The starting design is an antibody Fv modelled against a 2Fe-2S ferredoxin-type domain-containing protein from Gammaproteobacteria. Its loops sit across a short target helix and the neighbouring strands. Every structure and outcome here is a computer prediction, not a measurement.

Target sequence: MPQLNCIDPREQAIEVTFNPGETILQATHRAGVDGILAECGGGCSCATCHVILDHTWDGTLVGPSTQELDMLSFAVDPTPHSRLACQVELSDKHDGLSLSVAKRQY

Starting design: VH: QVQLVQSGAEVKKPGSSVKVSCKASGGTFKKYYIHWVRQAPGQGLEWIGRILPLTGLTNYNQKFKGRATITADKSTSTAYMELSSLRSEDTAVYYCARDELFSSTGFDYWGQGTLVTVSS VL: QIQLTQSPSSLSASVGDRVTITCSASSSVGRMYWYQQKPGKAPKAWIYYTSNLQSGVPSRFSGSGSGTDYTLTISSLQPEDFATYYCQQDYNTPWTFGGGTKVEIK

Co-folded model of the target and the binder:
């Protein structure tokens, strides 16, 4: 089964099983991962589902849309590898992808 | 200060195995990949594989499939690379290098290298 | 897998010369890394993510490029710049290096 490796704001590693076609938000919410607020419910109208992805997986990912980039400009301490969890769709090729939940969402 | 210290040089016969160690100090061992890269005499750099000690995740260059085994011991902050069925063309300096998981600084720290000589 | 072709394989130049080293990828990589290696020593991280200088790298070095084509430039060559320079991609596995460019000072 494909899995994410999530590092929460307290530096704890959490293995999250996902179904291909889900977003990172859907998988991490189901697993109860702390610190992803998603105040807009995943509509890409807030920046409170901010995660940082493992940079070595960029070749497997669809890059952020203009809307996502605009929202990321409001995220706390964004990096070049910051994404909104609601905007990253997972497939079988993402098995083993690591991510860090942003230390603060607001 | 981050530092990677590798085990000493080895001389091996064809068909044998070698296991090279890479001890990390300074910084958090579990938050970065340890990569293994080799360089034959007078040649360029060749990626062998990597491990993420946090999860045990490994990735290998398919060229080394079945011959390379990369492991890590979090309690000693040490990564290992074992190469089996050695041939003369495996003579090289073997490096470990770190790559931070969530930044794009590349291989920012390298071990001093371990010369492995395979002689018939 | 992504092949990186460096050009030239070697060069000789005078102190004060502008030196340009190219690295061409067989497919788009989005960023490039550069390492300096002196004889008998491990490689050193030199330029990361196309254009960022590692700590301690002199400002006469610069990196640029996009897609498949990347360069390392030394604006005014100094005697201590004698080394072999390698490009590297981390976009898709296996990670690959260019063949190297040996820079010699006349």
């Amino acid at each position: 089964m494909p899995q994410l490796n999530c590092i929460d704001p307290r530096e704890q590693a959490i293995e999250v099983t996902f179904n291909p076609g889900e977003t990172i938000l859907q998988a991490t919410h189901r697993a109860g991962v702390d610190g992803i607020l998603a105040e807009c419910g995943g509509g890409c109208s807030c920046a409170t589902c901010h995660v940082i992805l493992d940079h070595t997986w960029d070749g497997t990912l669809v890059g952020p849309s203009t809307q996502e980039l605009d929202m990321l400009s409001f995220a706390v301490d964004p990096t070049p590898h910051s994404r909104l969890a609601c905007q990253v769709e997972l497939s079988d090729k993402h098995d083993g992808l690591s991510l860090s939940v942003a230390k603060r969402q607001y | 200060q981050v530092q990677l210290v590798q085990s000493g040089a080895e001389v091996k016969k064809p068909g044998s195995s070698v296991k090279v160690s890479c001890k990390a100090s300074g910084g958090t061992f579990k938050k970065y990949y340890i990569h293994w890269v080799r360089q034959a005499p007078g040649q360029g750099l060749e990626w062998i594989g990597r491990i993420l000690p946090l999860t045990g995740l490994t990735n290998y260059n398919q060229k080394f499939k079945g011959r390379a085994t990369i492991t890590a011991d979090k309690s000693t902050s040490t990564a290992y690379m074992e190469l089996s069925s050695l041939r003369s063309e495996d003579t090289a300096v073997y490096y470990c290098a770190r790559d931070e998981l969530f930044s794009s600084t590349g291989f920012d720290y390298w071990g001093q290298g371990t010369l492995v000589t395979v002689s018939s | 897998q992504i092949q990186l072709t460096q050009s030239p394989s070697s060069l000789s130049a005078s102190v004060g010369d502008r030196v340009t080293i190219t690295c061409s990828a067989s497919s788009s990589v989005g960023r490039m890394y550069w390492y300096q290696q002196k004889p008998g020593k491990a490689p050193k991280a030199w330029i990361y993510y196309t254009s960022n200088l590692q700590s301690g790298v002199p400002s006469r070095f610069s990196g640029s490029g996009s897609g498949t084509d990347y360069t390392l430039t030394i604006s005014s060559l100094q005697p201590e710049d004698f080394a072999t320079y390698y490009c590297q991609q981390d976009y898709n596995t296996p990670w690959t290096f260019g063949g190297g460019t040996k820079v010699e000072i006349k």

Binder residues are marked HC (heavy chain) or LC (light chain), and numbering runs sequentially along each chain. In CDR-H3, HC F102 lies against target I7, I52, L53, D54, S98, L99 and S100, a patch made mostly of strands. On the helix, target H55 forms hydrogen bonds with HC D99 and LC D90, target T56 meets HC R50 and LC W95, and target D58 forms a salt bridge with LC R31.

Q: Does HC K31F/L54N cost us anything in binding to the target?

A: No, it gains predicted binding and becomes the best design so far. In CDR-H1, HC K31 gives up a salt bridge with target E11, and the new ring rests on the hydrophobic target I7. In CDR-H2, HC L54 lies against target I7 and A13, whereas asparagine only grazes target N5 and A13. HC L101 also gains a backbone hydrogen bond with target H55. This variant alone cannot divide the credit.

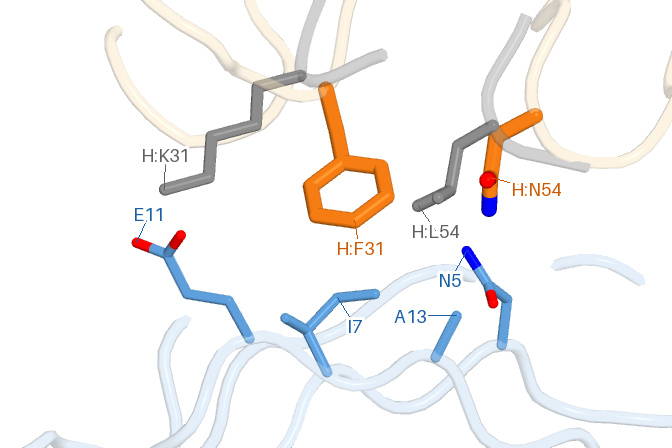
HC K31F/L54N near target N5, I7, E11 and A13, with old side chains gray, new ones orange and target residues blue. These views use one predicted model apiece and draw its polar contacts as dashes; a bond that most other predictions lack is treated as absent in the text.

Q: What happens to binding when the binder carries HC D99H/LC D90R?

A: Predicted binding deteriorates sharply, and the pair is dropped. Both aspartates, in CDR-H3 and CDR-L3, hydrogen-bond to target H55, and the variant has no reliable placement on the target. Carboxylates make good partners for histidine, so replacing both with larger, non-acidic side chains probably dismantles this site.

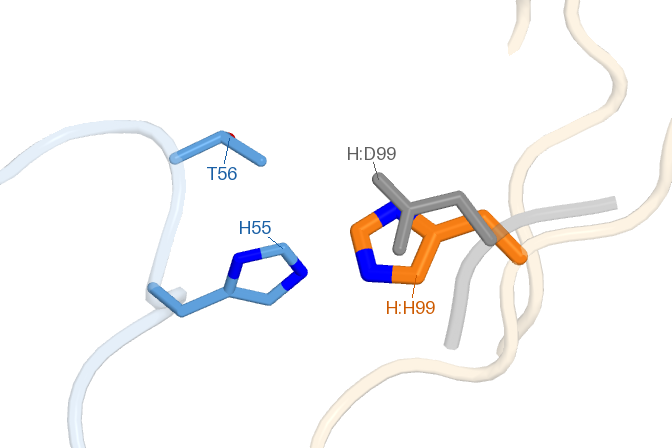
HC D99H laid onto the earlier design's pose, with target H55 and T56.

Q: Could you tell me whether HC R50V/LC D90T makes this a weaker binder?

A: Yes, it is predicted to be weaker, so neither change stays. Valine loses the hydrogen bond from HC R50, in CDR-H2, to target T56. Threonine hardly reaches target H55, to which LC D90 is hydrogen-bonded. HC Y33 picks up a bond to target T56, but that apparently cannot offset the polar contacts lost along the helix.

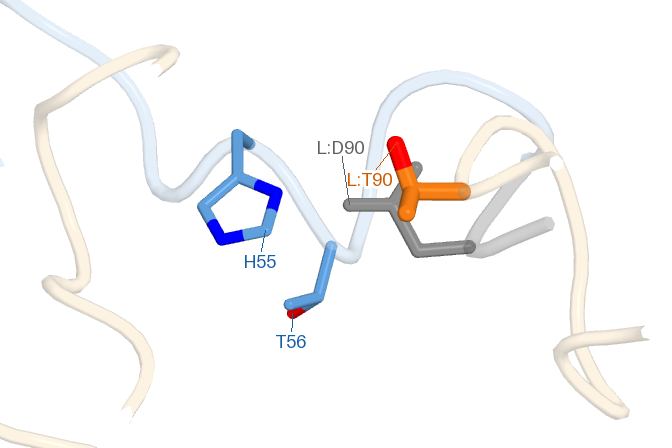
LC D90T beside target H55 and T56.

Q: Is there a cost in binding with HC L101I/LC D90R?

A: Yes, much predicted binding is lost, and the variant is set aside. Both original residues bond to target H55, HC L101 through its backbone, and the variant cannot be placed with confidence. Both variants containing LC D90R fare very badly, which casts suspicion on that charge reversal without isolating it.

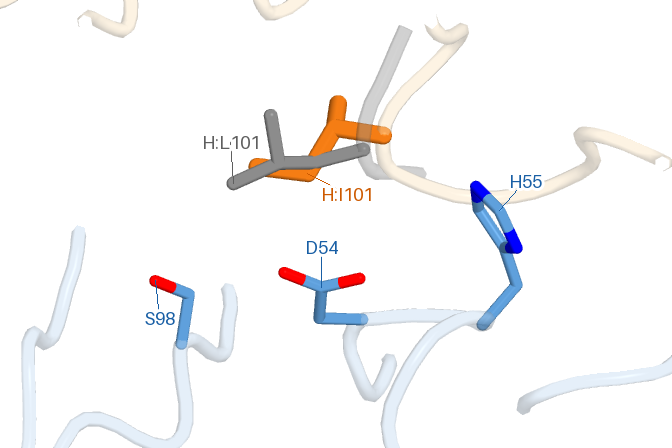
HC L101I with target D54, H55 and S98.

Q: How does binding respond to HC F31Y/S103G?

A: It is expected to deteriorate, and the best design so far stands. Tyrosine keeps the contact with target I7 and adds a hydrogen bond to the backbone of target E11. HC position 103, in CDR-H3, only brushes the target as either serine or glycine, but neighbouring HC S104 loses its bond to target H81. Glycine may loosen the loop, though either change could be responsible.

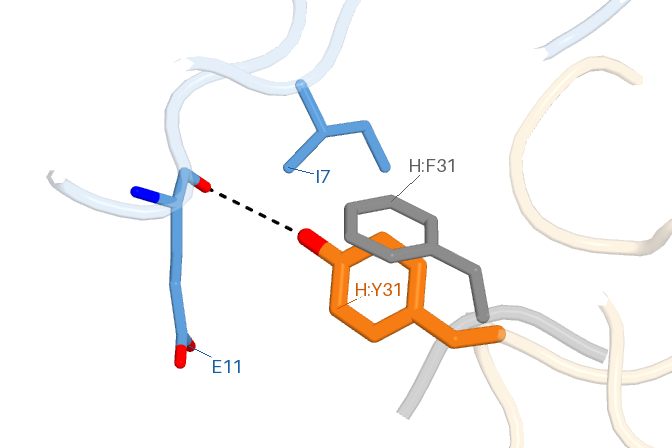
HC F31Y beside target I7 and E11.

Q: Does LC Y49R make this a weaker binder?

A: Not weaker, just about equivalent in the prediction, so tyrosine stays. This CDR-L2 position trades contact with target H81 for contact with target P80, while LC Y91 slips off target D58. Both side chains can reach this target loop, which seems undemanding about its partner.

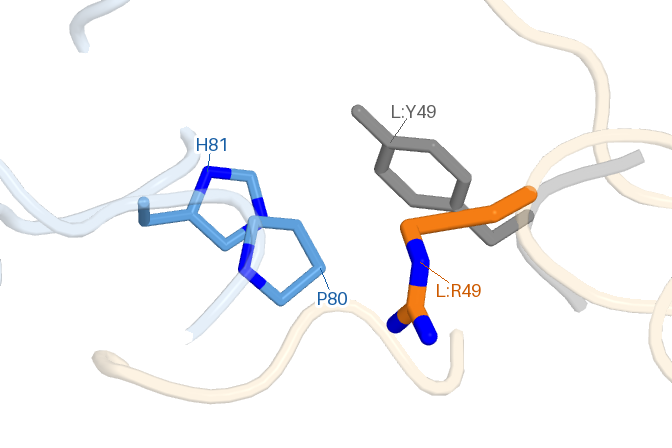
LC Y49R next to target P80 and H81.

Q: Does HC F31L cost us any binding?

A: No cost; modelled binding holds, though without a gain phenylalanine is retained. Leucine only skims target I7, where the ring makes fuller contact. Close packing at this spot therefore seems to contribute little.

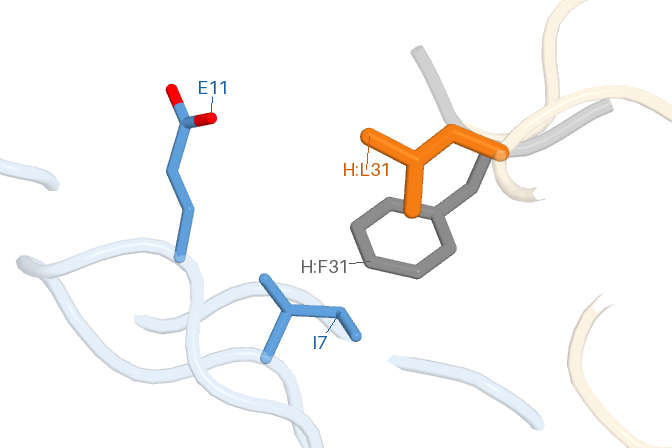
HC F31L with target I7 and E11.

Q: What happens to binding with HC L101N/LC Y33S?

A: It is predicted to stay level, and the pair is not adopted. Asparagine preserves the backbone hydrogen bond from HC L101 to target H55, a bond that needs no particular side chain. In CDR-L1, LC Y33 has only a faint contact with target H55, and serine has no lasting one. Small gains and losses elsewhere may cancel.

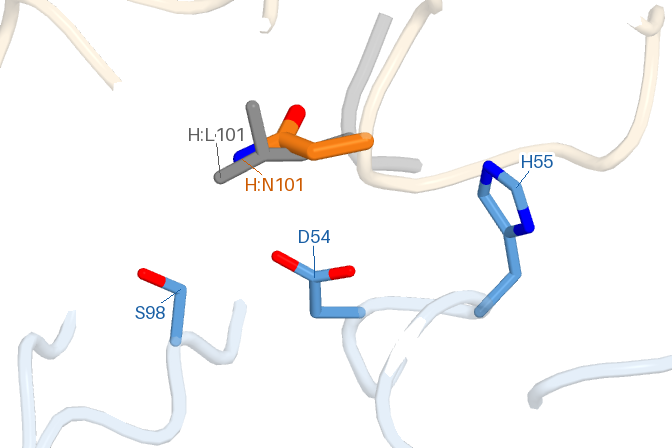
HC L101N near target D54, H55 and S98.

Q: Might HC F102S/LC N92T leave us with a weaker binder?

A: Yes, a far weaker one by prediction, and it is discarded. HC F102 covers the strand patch, while LC N92, in CDR-L3, scarcely meets target G59. No dependable pose emerges for the variant. The lost ring is the likelier cause, since a small polar serine cannot cover those isoleucines and leucines, but the changes are not tested apart.

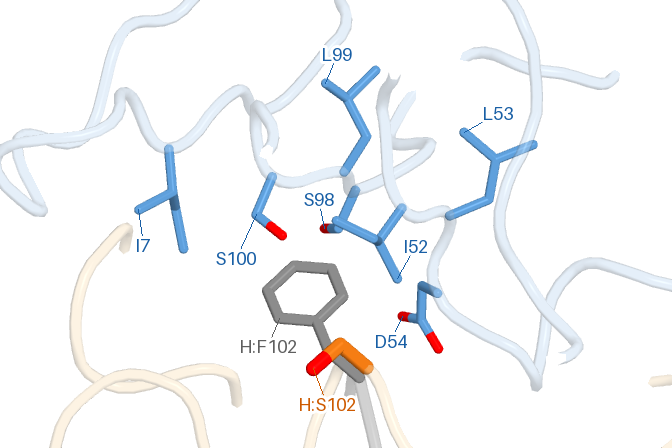
HC F102S with target I7, I52, L53, D54, S98, L99 and S100.

Q: Do we give up any binding with HC R50Q/E100K?

A: No, computed binding holds, and the best design so far is unchanged. Glutamine only grazes target T56, losing the hydrogen bond made by HC R50, but HC Y33 gains one to the same residue and may compensate. HC position 100 keeps its backbone bond to target H55, which could be why it tolerates a reversed charge.

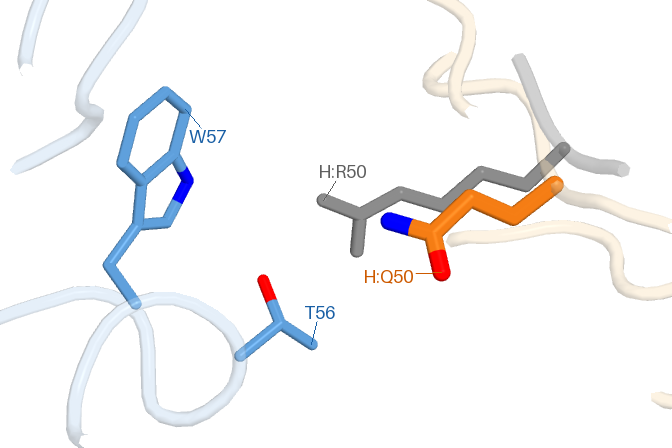
HC R50Q beside target T56 and W57.

Q: What becomes of binding when the binder carries LC Y91K?

A: Predicted binding deteriorates, so tyrosine remains. Its ring, in CDR-L3, lies against target D58 and G59. Lysine keeps the backbone hydrogen bond with target G59 but loses that packing, and forms no salt bridge with target D58. This end of the helix appears to suit a broad ring better than an extra positive charge.

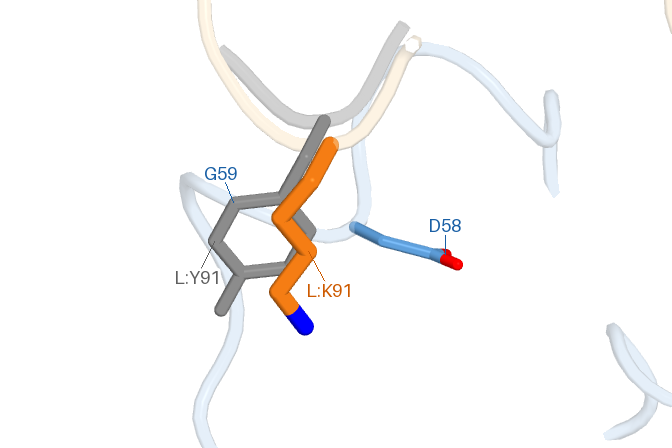
LC Y91K with target D58 and G59.

Q: Is the binder any weaker with HC Y33W/L57I?

A: Yes, it is predicted to be much weaker, and both changes are left behind. HC Y33, in CDR-H1, hydrogen-bonds to target D54 and W57, and HC L57, in CDR-H2, rests on target G96. The variant's placement is too uncertain to read new contacts. Tryptophan is bulkier and lacks the hydroxyl, a plausible cause, although isoleucine's different branching could also matter.

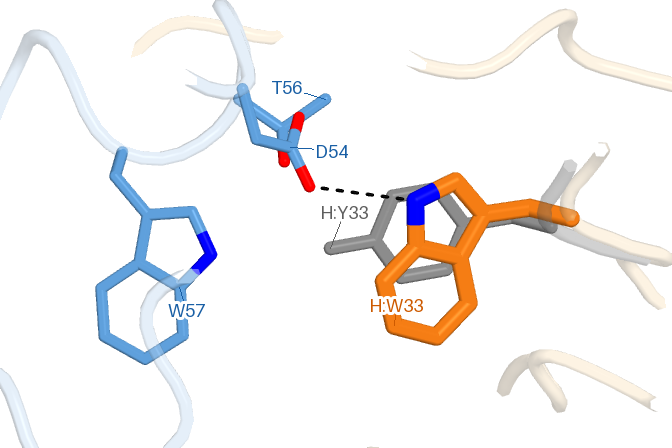
HC Y33W near target D54, T56 and W57.

Q: Does HC L101Q cost anything in binding?

A: No, predicted binding is about the same, and the change is not carried forward. Glutamine retains the backbone bond with target H55 and adds packing and a hydrogen bond to target D54. Meanwhile HC T55 loses contact with target N5, and HC S104 its bond to target H81, perhaps offsetting the local gain.

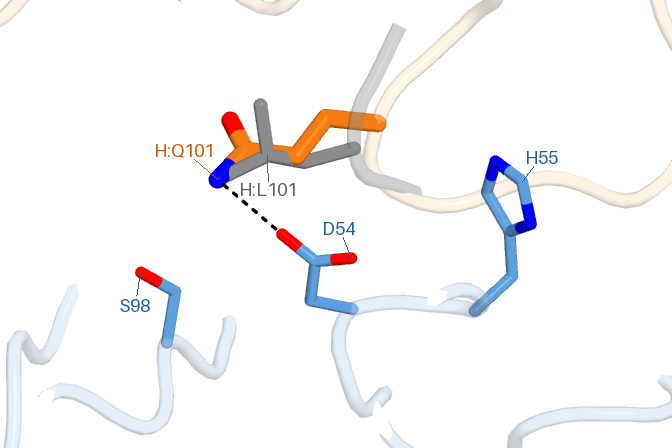
HC L101Q with target D54, H55 and S98.

Q: What happens to binding with HC L101T/LC N92Y?

A: It is expected to improve, and this becomes the best design so far. Threonine keeps the backbone bond with target H55 and settles against target D54. Tyrosine lies on target G59, which LC N92 hardly reaches. Glycine leaves its backbone exposed, so a flat ring plausibly fits well there, but either change or both could supply the gain.

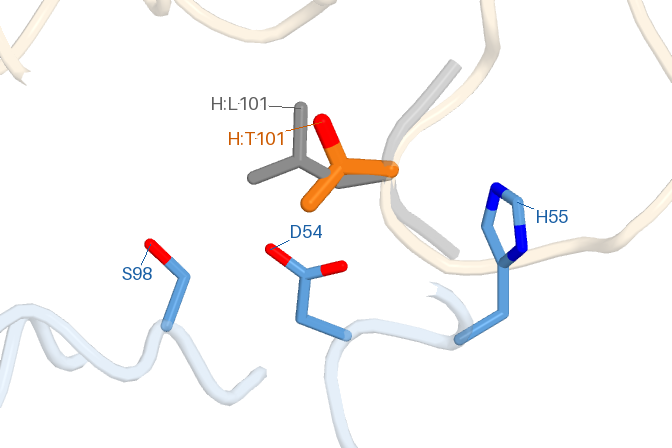
HC L101T beside target D54, H55 and S98.

Q: Would you say HC R50Y/F102L makes a weaker binder?

A: Yes, far weaker as modelled, so the pair is rejected. HC R50 touches and hydrogen-bonds to target T56, HC F102 spans the strand patch, and with both replaced no convincing pose is found. Leucine may be too small for the patch despite being hydrophobic, or the rigid tyrosine may crowd the helix.

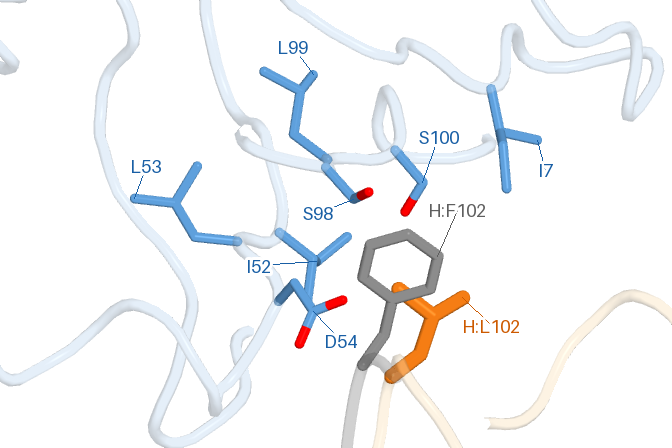
HC F102L with target I7, I52, L53, D54, S98, L99 and S100.

Q: Does HC N54L cost us anything in binding?

A: Yes, predicted binding is lost, and asparagine stays. Restoring the starting leucine turns a glancing contact with target A13 into real packing, and HC F31 gains contact with target E11. These added contacts do not explain the decline. The single change does show that asparagine is preferred in this background.

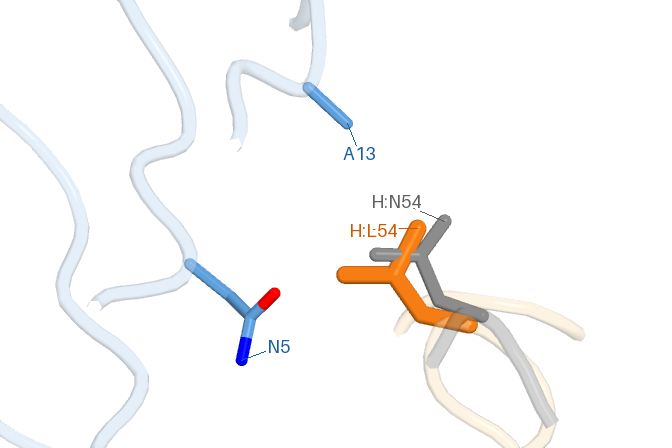
HC N54L near target N5 and A13.

Q: How does binding fare with HC S103A?

A: It stays level in the prediction, and serine is kept. Both side chains sit at the fringe of target H55 and H81, and the other contacts are undisturbed. The serine hydroxyl thus appears dispensable.

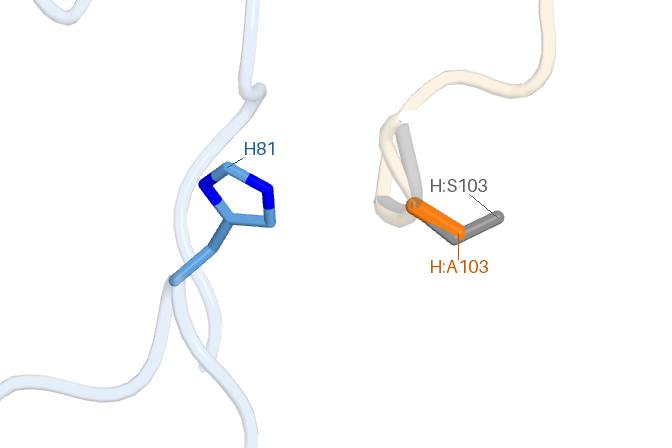
HC S103A beside target H81.

Q: Could you tell me whether LC W95D makes this a weaker binder?

A: Not weaker; it is predicted to be far stronger, and the change is kept. The CDR-L3 tryptophan lies against target T56, while aspartate makes no lasting target contact. Target T56 exchanges its hydrogen bond with HC R50 for one with HC Y33, and HC F31 extends onto target E11 and A13. Removing the bulky ring may let the interface settle differently. However, the same HC Y33 bond appears in variants that do not improve, so the contacts leave the size of the gain unexplained.

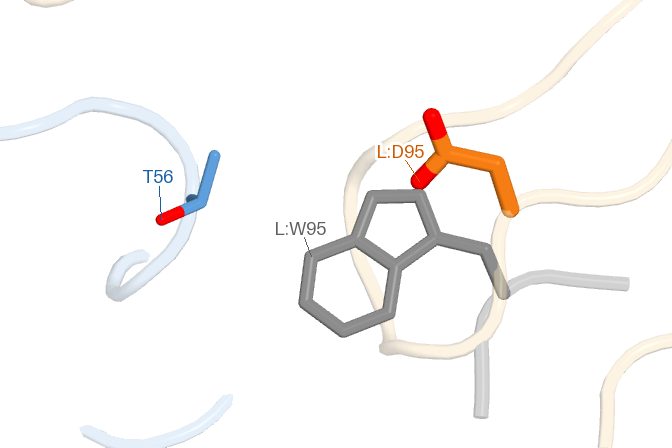
LC W95D with target T56.

The best design overall carries HC K31F/L54N/L101T and LC N92Y/W95D. Its interface is modelled with confidence, and its predicted binding is far better than that of the start.

Final design: VH: QVQLVQSGAEVKKPGSSVKVSCKASGGTFKFYYIHWVRQAPGQGLEWIGRILPNTGLTNYNQKFKGRATITADKSTSTAYMELSSLRSEDTAVYYCARDETFSSTGFDYWGQGTLVTVSS VL: QIQLTQSPSSLSASVGDRVTITCSASSSVGRMYWYQQKPGKAPKAWIYYTSNLQSGVPSRFSGSGSGTDYTLTISSLQPEDFATYYCQQDYYTPDTFGGGTKVEIK

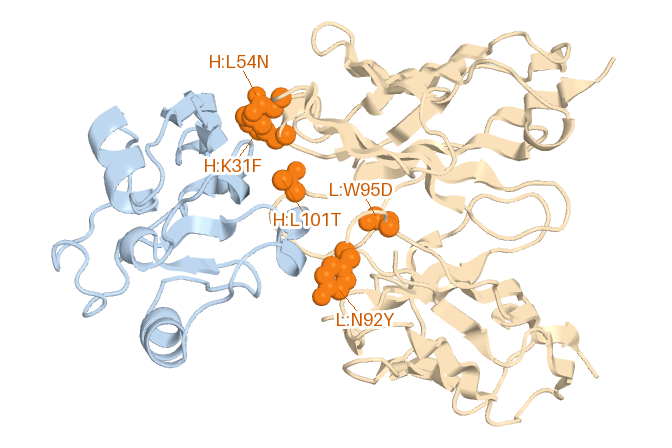
The whole final complex, with the target pale blue, the binder pale orange and side chains that differ from the start as orange spheres.

For this target, the predictions favor a binder that combines an aromatic anchor on the strands with polar partners for the helix. HC F102 supplies the anchor, the carboxylates of HC D99 and LC D90 meet target H55, HC Y33 bonds to target D54 and T56, and the positive LC R31 pairs with target D58. They also favor tyrosine at LC 91, asparagine over leucine at HC 54, and especially aspartate over tryptophan at LC 95. Threonine at HC 101 and tyrosine at LC 92 are favored as a pair.

There seems to be latitude at HC 100 and 101, which bond through their backbones, and for leucine at HC 31, alanine at HC 103 or arginine at LC 49. The predictions argue against lysine at LC 91 and, on the evidence of paired changes only, against shrinking HC F102, enlarging HC Y33 or replacing the acidic partners of target H55.